# Reading a nanobody interface on a cupin protein

The starting design was a nanobody of 123 residues, modelled against a cupin domain-containing protein from Trebonia sp. The target sequence may represent one domain of that protein.

Target: MSGRAVLCDGEGIQSGLSRFTEVTGPVQWTLPGRETFLVLEGAARIEIDDGQVLELTAGDIASLPAGARTTWYLTTPFKEFWVIASAA

Starting nanobody: QVQLVETGGGLVQAGGSLRLSCVASGGISNIFAMGWFRQAPGKERDFVAGIELSIGMTYYQDSVKGRFTISRDNAKNTVYLQMNSLKPEDTAVYYCKADLLINEDTFEFEDVWGRGTLVTVSS

In silico complex, binder last:
Amino acid sequence: MSGRAVLCDGEGIQSGLSRFTEVTGPVQWTLPGRETFLVLEGAARIEIDDGQVLELTAGDIASLPAGARTTWYLTTPFKEFWVIASAA
Amino acid sequence: QVQLVETGGGLVQAGGSLRLSCVASGGISNIFAMGWFRQAPGKERDFVAGIELSIGMTYYQDSVKGRFTISRDNAKNTVYLQMNSLKPEDTAVYYCKADLLINEDTFEFEDVWGRGTLVTVSS
């Protein structure tokens, strides 16, 4: 099963964990705010609408801006810790 | 502890529809995703559809896209699978699964499974 588990939500900041096991992609994700994340397990290839491509593995950290349209291709089991900050 | 109960299985002719329900009870606040798997005789259990509960993103196996819809009840701990345009190859025992985050400090996850409900699609 696959999804996002929210740990904290308040003061314009949301953080949590995600685990993906059966869903490998493409996963479409438009960022509701700046997302900073740490890959805990597995790998991700992330294609961003500005033409950038990120290839991340466990231990890597990335930060993507609000409004970015992304497509994720996952090597599962995939786990991440993430923080999303809203502009307000 | 979380328990899952599936209902709505049965016998239907090809081209027909069924709606499966999965009701979760117990410590349901730890559930972050729910979904459906199926197991045909002699085959492994395969993913069918899932919904994550934070923002409602849905996921489908390619073979069911456009025919099956996963949804949840706003007021209840219930997930549905609407199955349309059923084919004989959809015949299987359908299982509900819930994903739980059981320890936030150690990032431990747990899977909970229902007992299953049989769907038979006759030609």

Residues are numbered sequentially along each chain, without an antibody numbering scheme. All structures and outcomes here reflect how a prediction model saw the interface, and none was measured at the bench.

The nanobody's CDR1 lay against the target's first strand, with Phe32 on target Gly3, Arg4 and Ala5. CDR2 reached target Trp29 and Phe20, while framework Phe37 and Phe47 met target Glu22. CDR3 covered target Leu7, Leu17 and Leu40 and formed salt bridges with target Arg19.

A script chose the substitutions. Each variant was compared with its parent sequence, the best design up to that point.

## The target's N-terminus and first strand

Gly50Trp, in CDR2, weakened the modelled interaction sharply. The glycine had only grazed target Met1, and the variant could not be placed on the target with confidence. Replacing the smallest residue with the largest probably demanded room that this spot lacked.

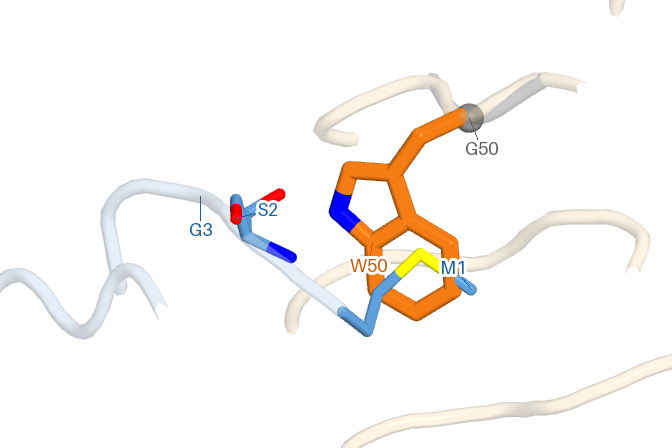
Gly50Trp laid onto the parent's pose near target Met1, Ser2 and Gly3, with the old residue in gray, the new one in orange and the target in blue. Only one of the repeated predictions is pictured each time, with dashes for its possible hydrogen bonds; the discussion ignores those that don't recur across predictions.

With Phe32Lys in CDR1, predicted binding was reduced. The phenylalanine had rested on target Gly3, Arg4 and Ala5, whereas the lysine variant had no reliable pose. A flat ring suits a strand exposed by small residues, and a flexible, positive side chain may have been a poor substitute so close to an arginine.

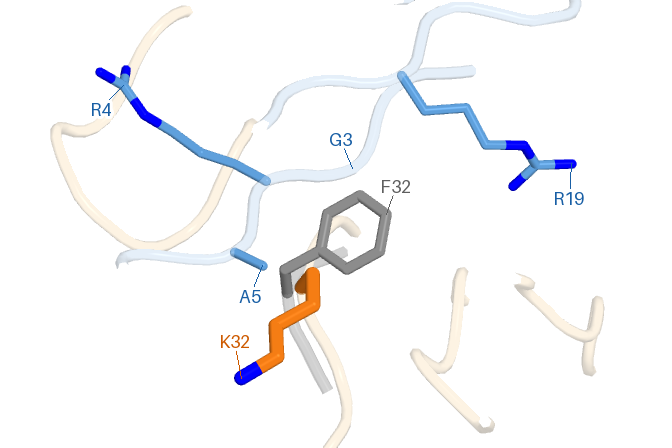
Phe32Lys beside target Gly3, Arg4, Ala5 and Arg19.

Met34Val in CDR1 and Glu52Asn in CDR2 were together predicted to weaken binding greatly. Met34 had brushed target Met1, and Glu52 had lain against target Gly3. Both side chains became shorter and a negative charge disappeared, but with the resulting pose uncertain, neither substitution could be singled out.

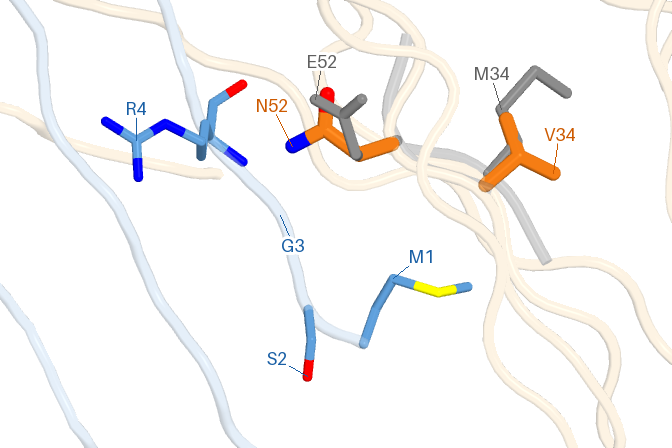
Glu52Asn and Met34Val overlaid on the parent's pose, with target Met1, Ser2, Gly3 and Arg4.

## Around target Arg19 and Met1

Phe109Ile, in CDR3, made the modelled interaction much weaker. The ring had spanned target Leu17, Arg19 and Lys79, and the model found no convincing arrangement without it. Isoleucine is also hydrophobic, but it lacks the broad aromatic face that can lie along arginine and lysine side chains.

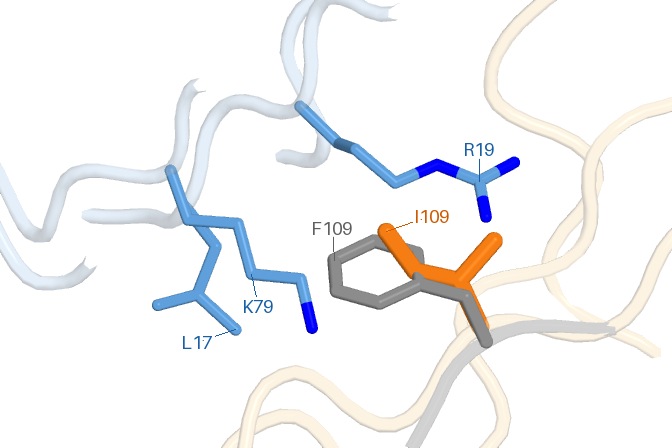
Phe109Ile superimposed on the parent's pose by target Leu17, Arg19 and Lys79.

Pairing Gly35Asp in CDR1 with Asp111Arg in CDR3 reduced predicted binding severely and left the pose in doubt. Gly35 had been at the edge of contact with target Met1, while Asp111 had formed a salt bridge with target Arg19. Reversing that charge could turn attraction into repulsion, although adding a side chain at position 35 may have mattered too.

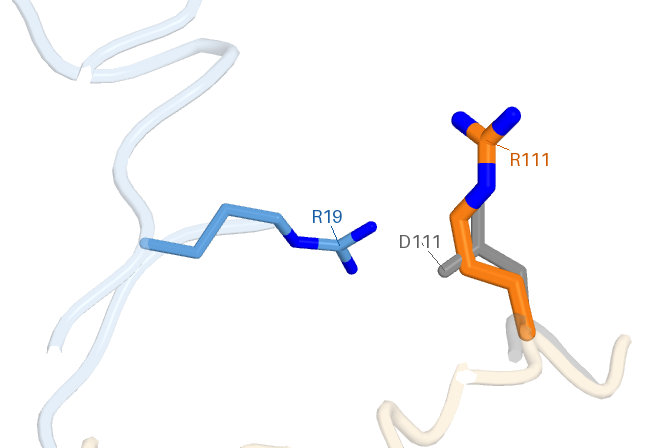
Asp111Arg laid onto the parent's pose next to target Arg19.

Asp99Leu, in CDR3, was predicted to weaken binding substantially. The aspartate had both touched target Met1 and paired with target Arg19. Leucine might suit a methionine neighbour, but it cannot make a salt bridge, which plausibly explains why no dependable pose emerged.

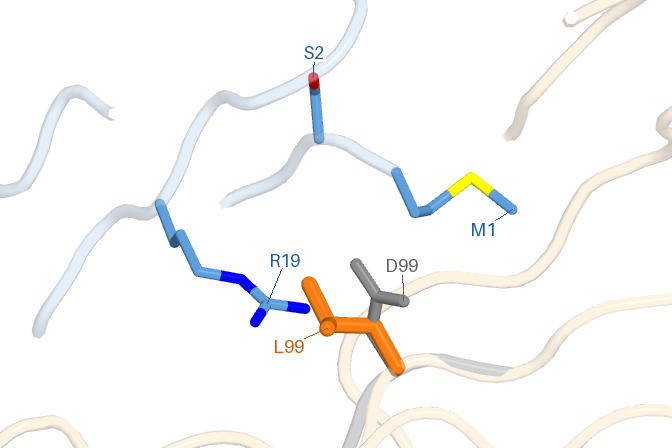
Asp99Leu overlaid on the parent's pose near target Met1, Ser2 and Arg19.

The modelled interaction became far weaker with Gly35Asn. Glycine had made only marginal contact with target Met1, and the variant's placement was uncertain. Since a neutral side chain was enough to do this, the likelier problem was crowding or a disturbed backbone, which could also have affected the earlier aspartate.

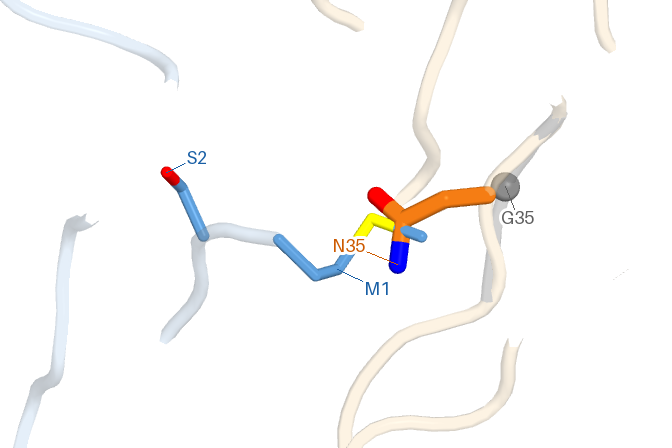
Gly35Asn superimposed on the parent's pose beside target Met1 and Ser2.

Phe109His brought a large drop in predicted binding. Histidine kept a ring at the position that had covered target Leu17, Arg19 and Lys79, yet no trustworthy pose resulted. Taken with the isoleucine variant, this suggested a need for a side chain that is both broad and nonpolar.

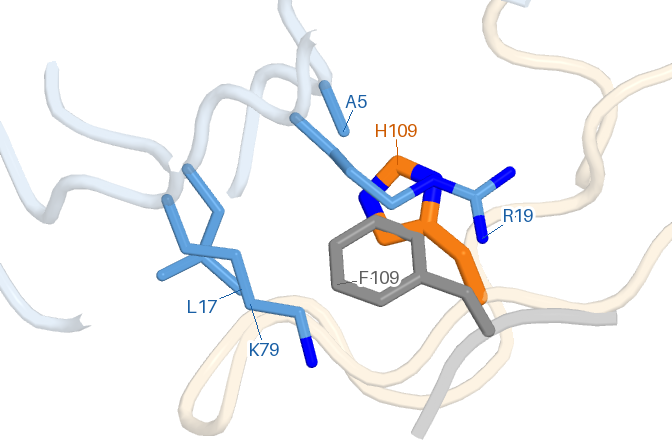
Phe109His laid onto the parent's pose among target Ala5, Leu17, Arg19 and Lys79.

## CDR2 and its neighbours, from target Arg4 to Trp29

Ala33Pro in CDR1, combined with Ser54His in CDR2, left the modelled interaction much weaker. Ala33 had skimmed target Met1, Ser2 and Gly3, and Ser54 had lightly touched target Arg4 and Val6. Proline restricts the backbone and histidine adds bulk, so either could have accounted for the unsettled pose.

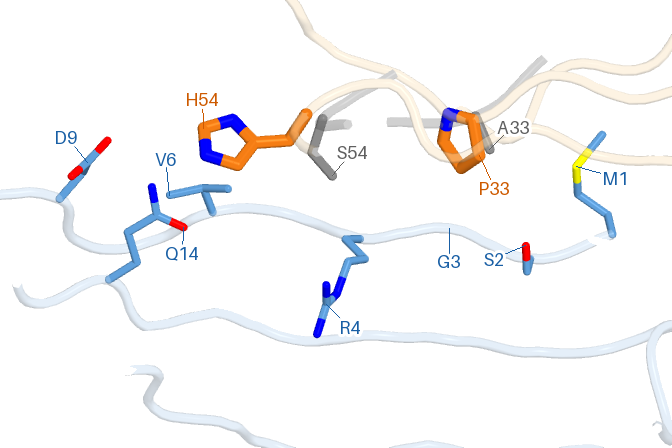
Ala33Pro and Ser54His with target Met1, Ser2, Gly3, Arg4, Val6, Asp9 and Gln14.

Predicted binding was essentially unchanged by Ser54Asn. Where serine had hardly made contact, asparagine hydrogen-bonded to the backbone of target Arg4 and packed against target Val6. A small polar residue seemed to fit, but the added contacts brought no clear gain, and serine was kept.

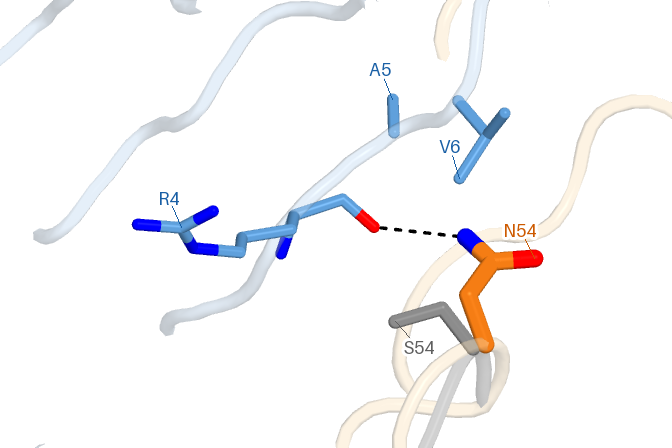
Ser54Asn alongside target Arg4, Ala5 and Val6.

Met57Phe, also in CDR2, weakened the modelled interaction. Methionine had leaned on target Trp29, while the phenylalanine variant could not be positioned reliably. An aromatic partner for tryptophan sounds reasonable, but this position may need a flexible chain that can bend around the target's ring.

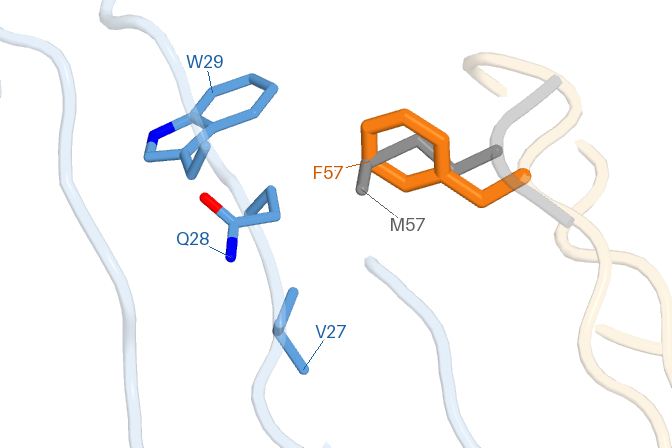
Met57Phe near target Val27, Gln28 and Trp29.

Ile55Phe was predicted to strengthen binding greatly. Isoleucine had reached only target Trp29. Phenylalanine kept that contact and extended to target Arg4, Gln14, Trp82 and Ile84, apparently filling a partly aromatic recess that the shorter residue had left open.

The binder's Glu52 and Ser54 also gained hydrogen bonds to the backbone of target Arg4, suggesting that the loop had settled more snugly. Elsewhere, Leu101 picked up target Leu7, and Phe109 lost target Lys79. This variant became the parent sequence.

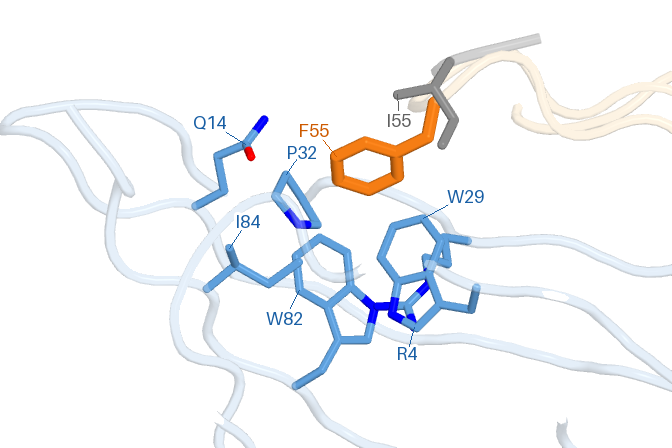
Ile55Phe among target Arg4, Gln14, Trp29, Pro32, Trp82 and Ile84.

With Met57Arg and Tyr59Trp together, predicted binding improved. Arg57 preserved the contact with target Trp29, as a long, flexible chain could, despite bringing its positive charge near target Arg4. Trp59 retained tyrosine's contact with target Phe20 but exchanged target Val23 and Val27 for Ser2.

The binder's Phe47 also reached target Thr24, and Phe109 recovered target Lys79. Neither substitution was tried alone, so the gain belonged to the pair, and both entered the parent sequence.

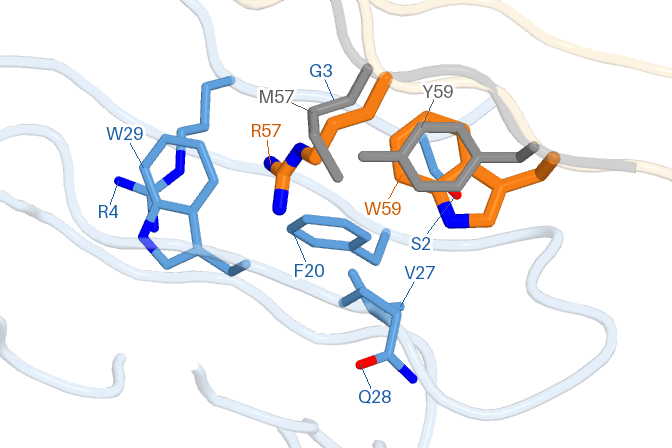
Tyr59Trp and Met57Arg with target Ser2, Gly3, Arg4, Phe20, Val27, Gln28 and Trp29.

Ser54Leu reduced predicted binding steeply, leaving no credible pose. In this parent, serine hydrogen-bonded to the backbone of target Arg4, as asparagine had done earlier. Leucine's side chain cannot make that bond, and its nonpolar bulk probably fitted poorly against the strand's polar edge.

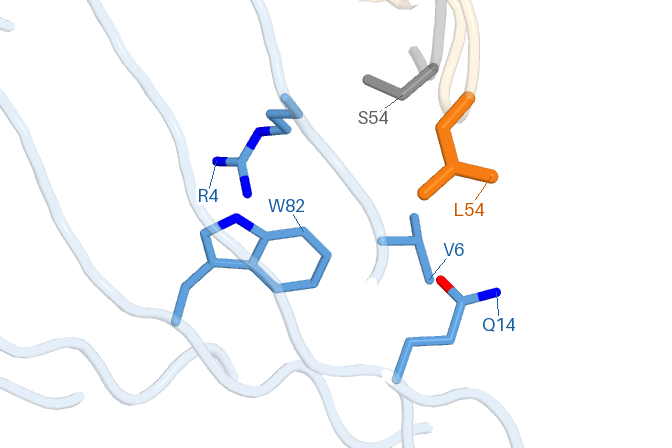
Ser54Leu beside target Arg4, Val6, Gln14 and Trp82.

## CDR3, from target Leu17 to Met1

Phe107Ile strengthened the modelled interaction. Phenylalanine had touched target Leu17 and Leu40, whereas isoleucine touched only Leu17, so the contacts alone did not explain the gain. A compact hydrophobic side chain may simply have sat more comfortably in the loop. Ile107 was carried into the parent sequence.

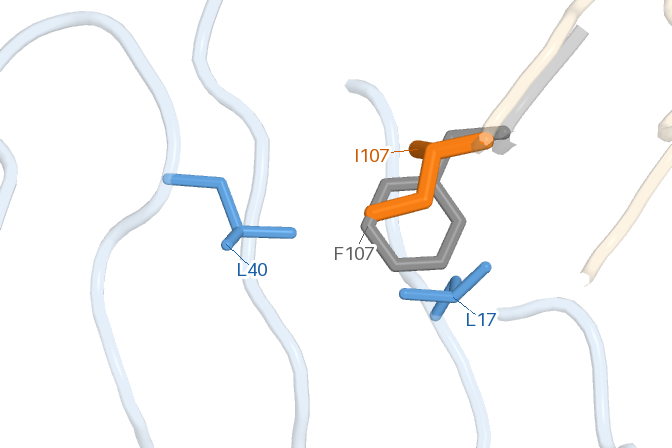
Phe107Ile next to target Leu17 and Leu40.

Leu101Ile left predicted binding about where it was. Both isomers packed against target Ala5, Leu7 and Leu17, suggesting that this nonpolar patch tolerated either branching pattern. The binder's Phe32 gained contact with target Arg19, and Trp59 with target Val23, but without a clear benefit, so leucine stayed.

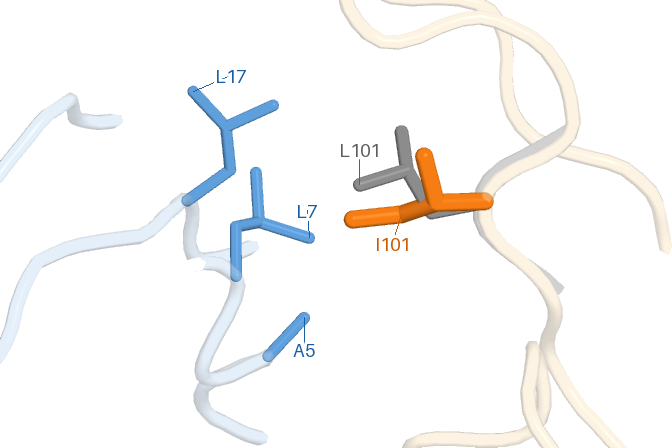
Leu101Ile against target Ala5, Leu7 and Leu17.

Lys97Val together with Asp99Glu made the modelled interaction far weaker, and the pose became unreliable. Lys97 had packed on target Met1, although its charge lay near target Arg19. Asp99 had also packed on target Met1, hydrogen-bonded to its backbone and formed a salt bridge with target Arg19. Any relief from removing the positive charge may have been outweighed by lost packing or by the longer acid.

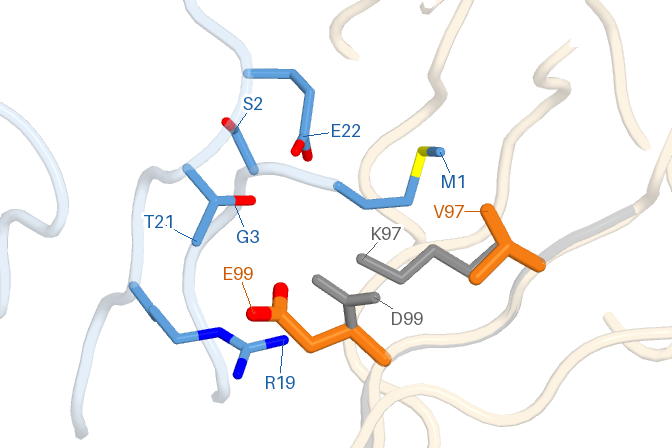
Asp99Glu and Lys97Val overlaid on the parent's pose near target Met1, Ser2, Gly3, Arg19, Thr21 and Glu22.

Asp99Glu combined with Ile107Ala was predicted to weaken binding. Glutamate kept the salt bridge to target Arg19 and the packing on target Met1, but its backbone hydrogen bond partner shifted from target Met1 to Ser2. Ala107 still touched target Leu17, and its own backbone formed a hydrogen bond with target Lys79.

Meanwhile, the binder's Ala33 lost target Met1, and Phe47 lost target Glu22. The longer acid may have nudged the target's N-terminus, or alanine may have offered too little hydrophobic surface, and this variant could not separate the two.

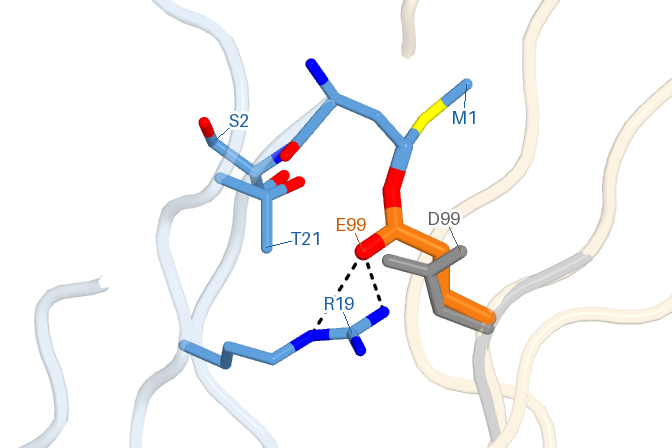
Asp99Glu with target Met1, Ser2, Arg19 and Thr21.

## The resulting complex

The best design carried Ile55Phe, Met57Arg, Tyr59Trp and Phe107Ile. Its modelled interaction was far stronger than that of the starting nanobody, and its interface was predicted with confidence.

Final nanobody: QVQLVETGGGLVQAGGSLRLSCVASGGISNIFAMGWFRQAPGKERDFVAGIELSFGRTWYQDSVKGRFTISRDNAKNTVYLQMNSLKPEDTAVYYCKADLLINEDTIEFEDVWGRGTLVTVSS

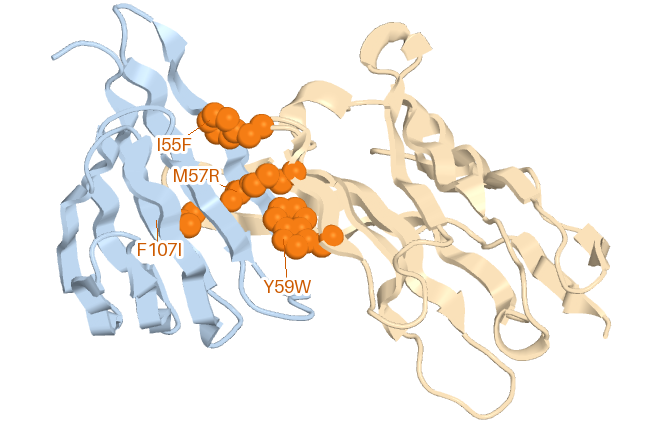
The whole final complex, with the target in pale blue, the binder in pale orange and side chains that differ from the start as orange spheres.

## What this target wants from a binder

The predictions favored phenylalanine at three binder positions: 55 by target Trp29 and Trp82, 32 over the target's first strand, and 109 against target Arg19 and Lys79. Around target Leu17, they favored aliphatic side chains, with leucine or isoleucine at 101 and isoleucine at 107. Arg57 and Trp59 were favored as a pair, facing target Trp29 and Phe20.

On the polar side, the modelled interface relied on Asp99 and Asp111 pairing with target Arg19, with the clearest evidence for Asp99. The backbone of target Arg4 was met by Glu52 and by a small hydrogen-bonding residue at 54, where serine and asparagine both fitted.

The predictions argued against enlarging the binder's Gly35 or Gly50 near target Met1, stripping the charge from 99, or introducing lysine at 32, leucine at 54, phenylalanine at 57, or isoleucine or histidine at 109. Above all, they favored filling the space beside the target's tryptophans while leaving room for its N-terminus.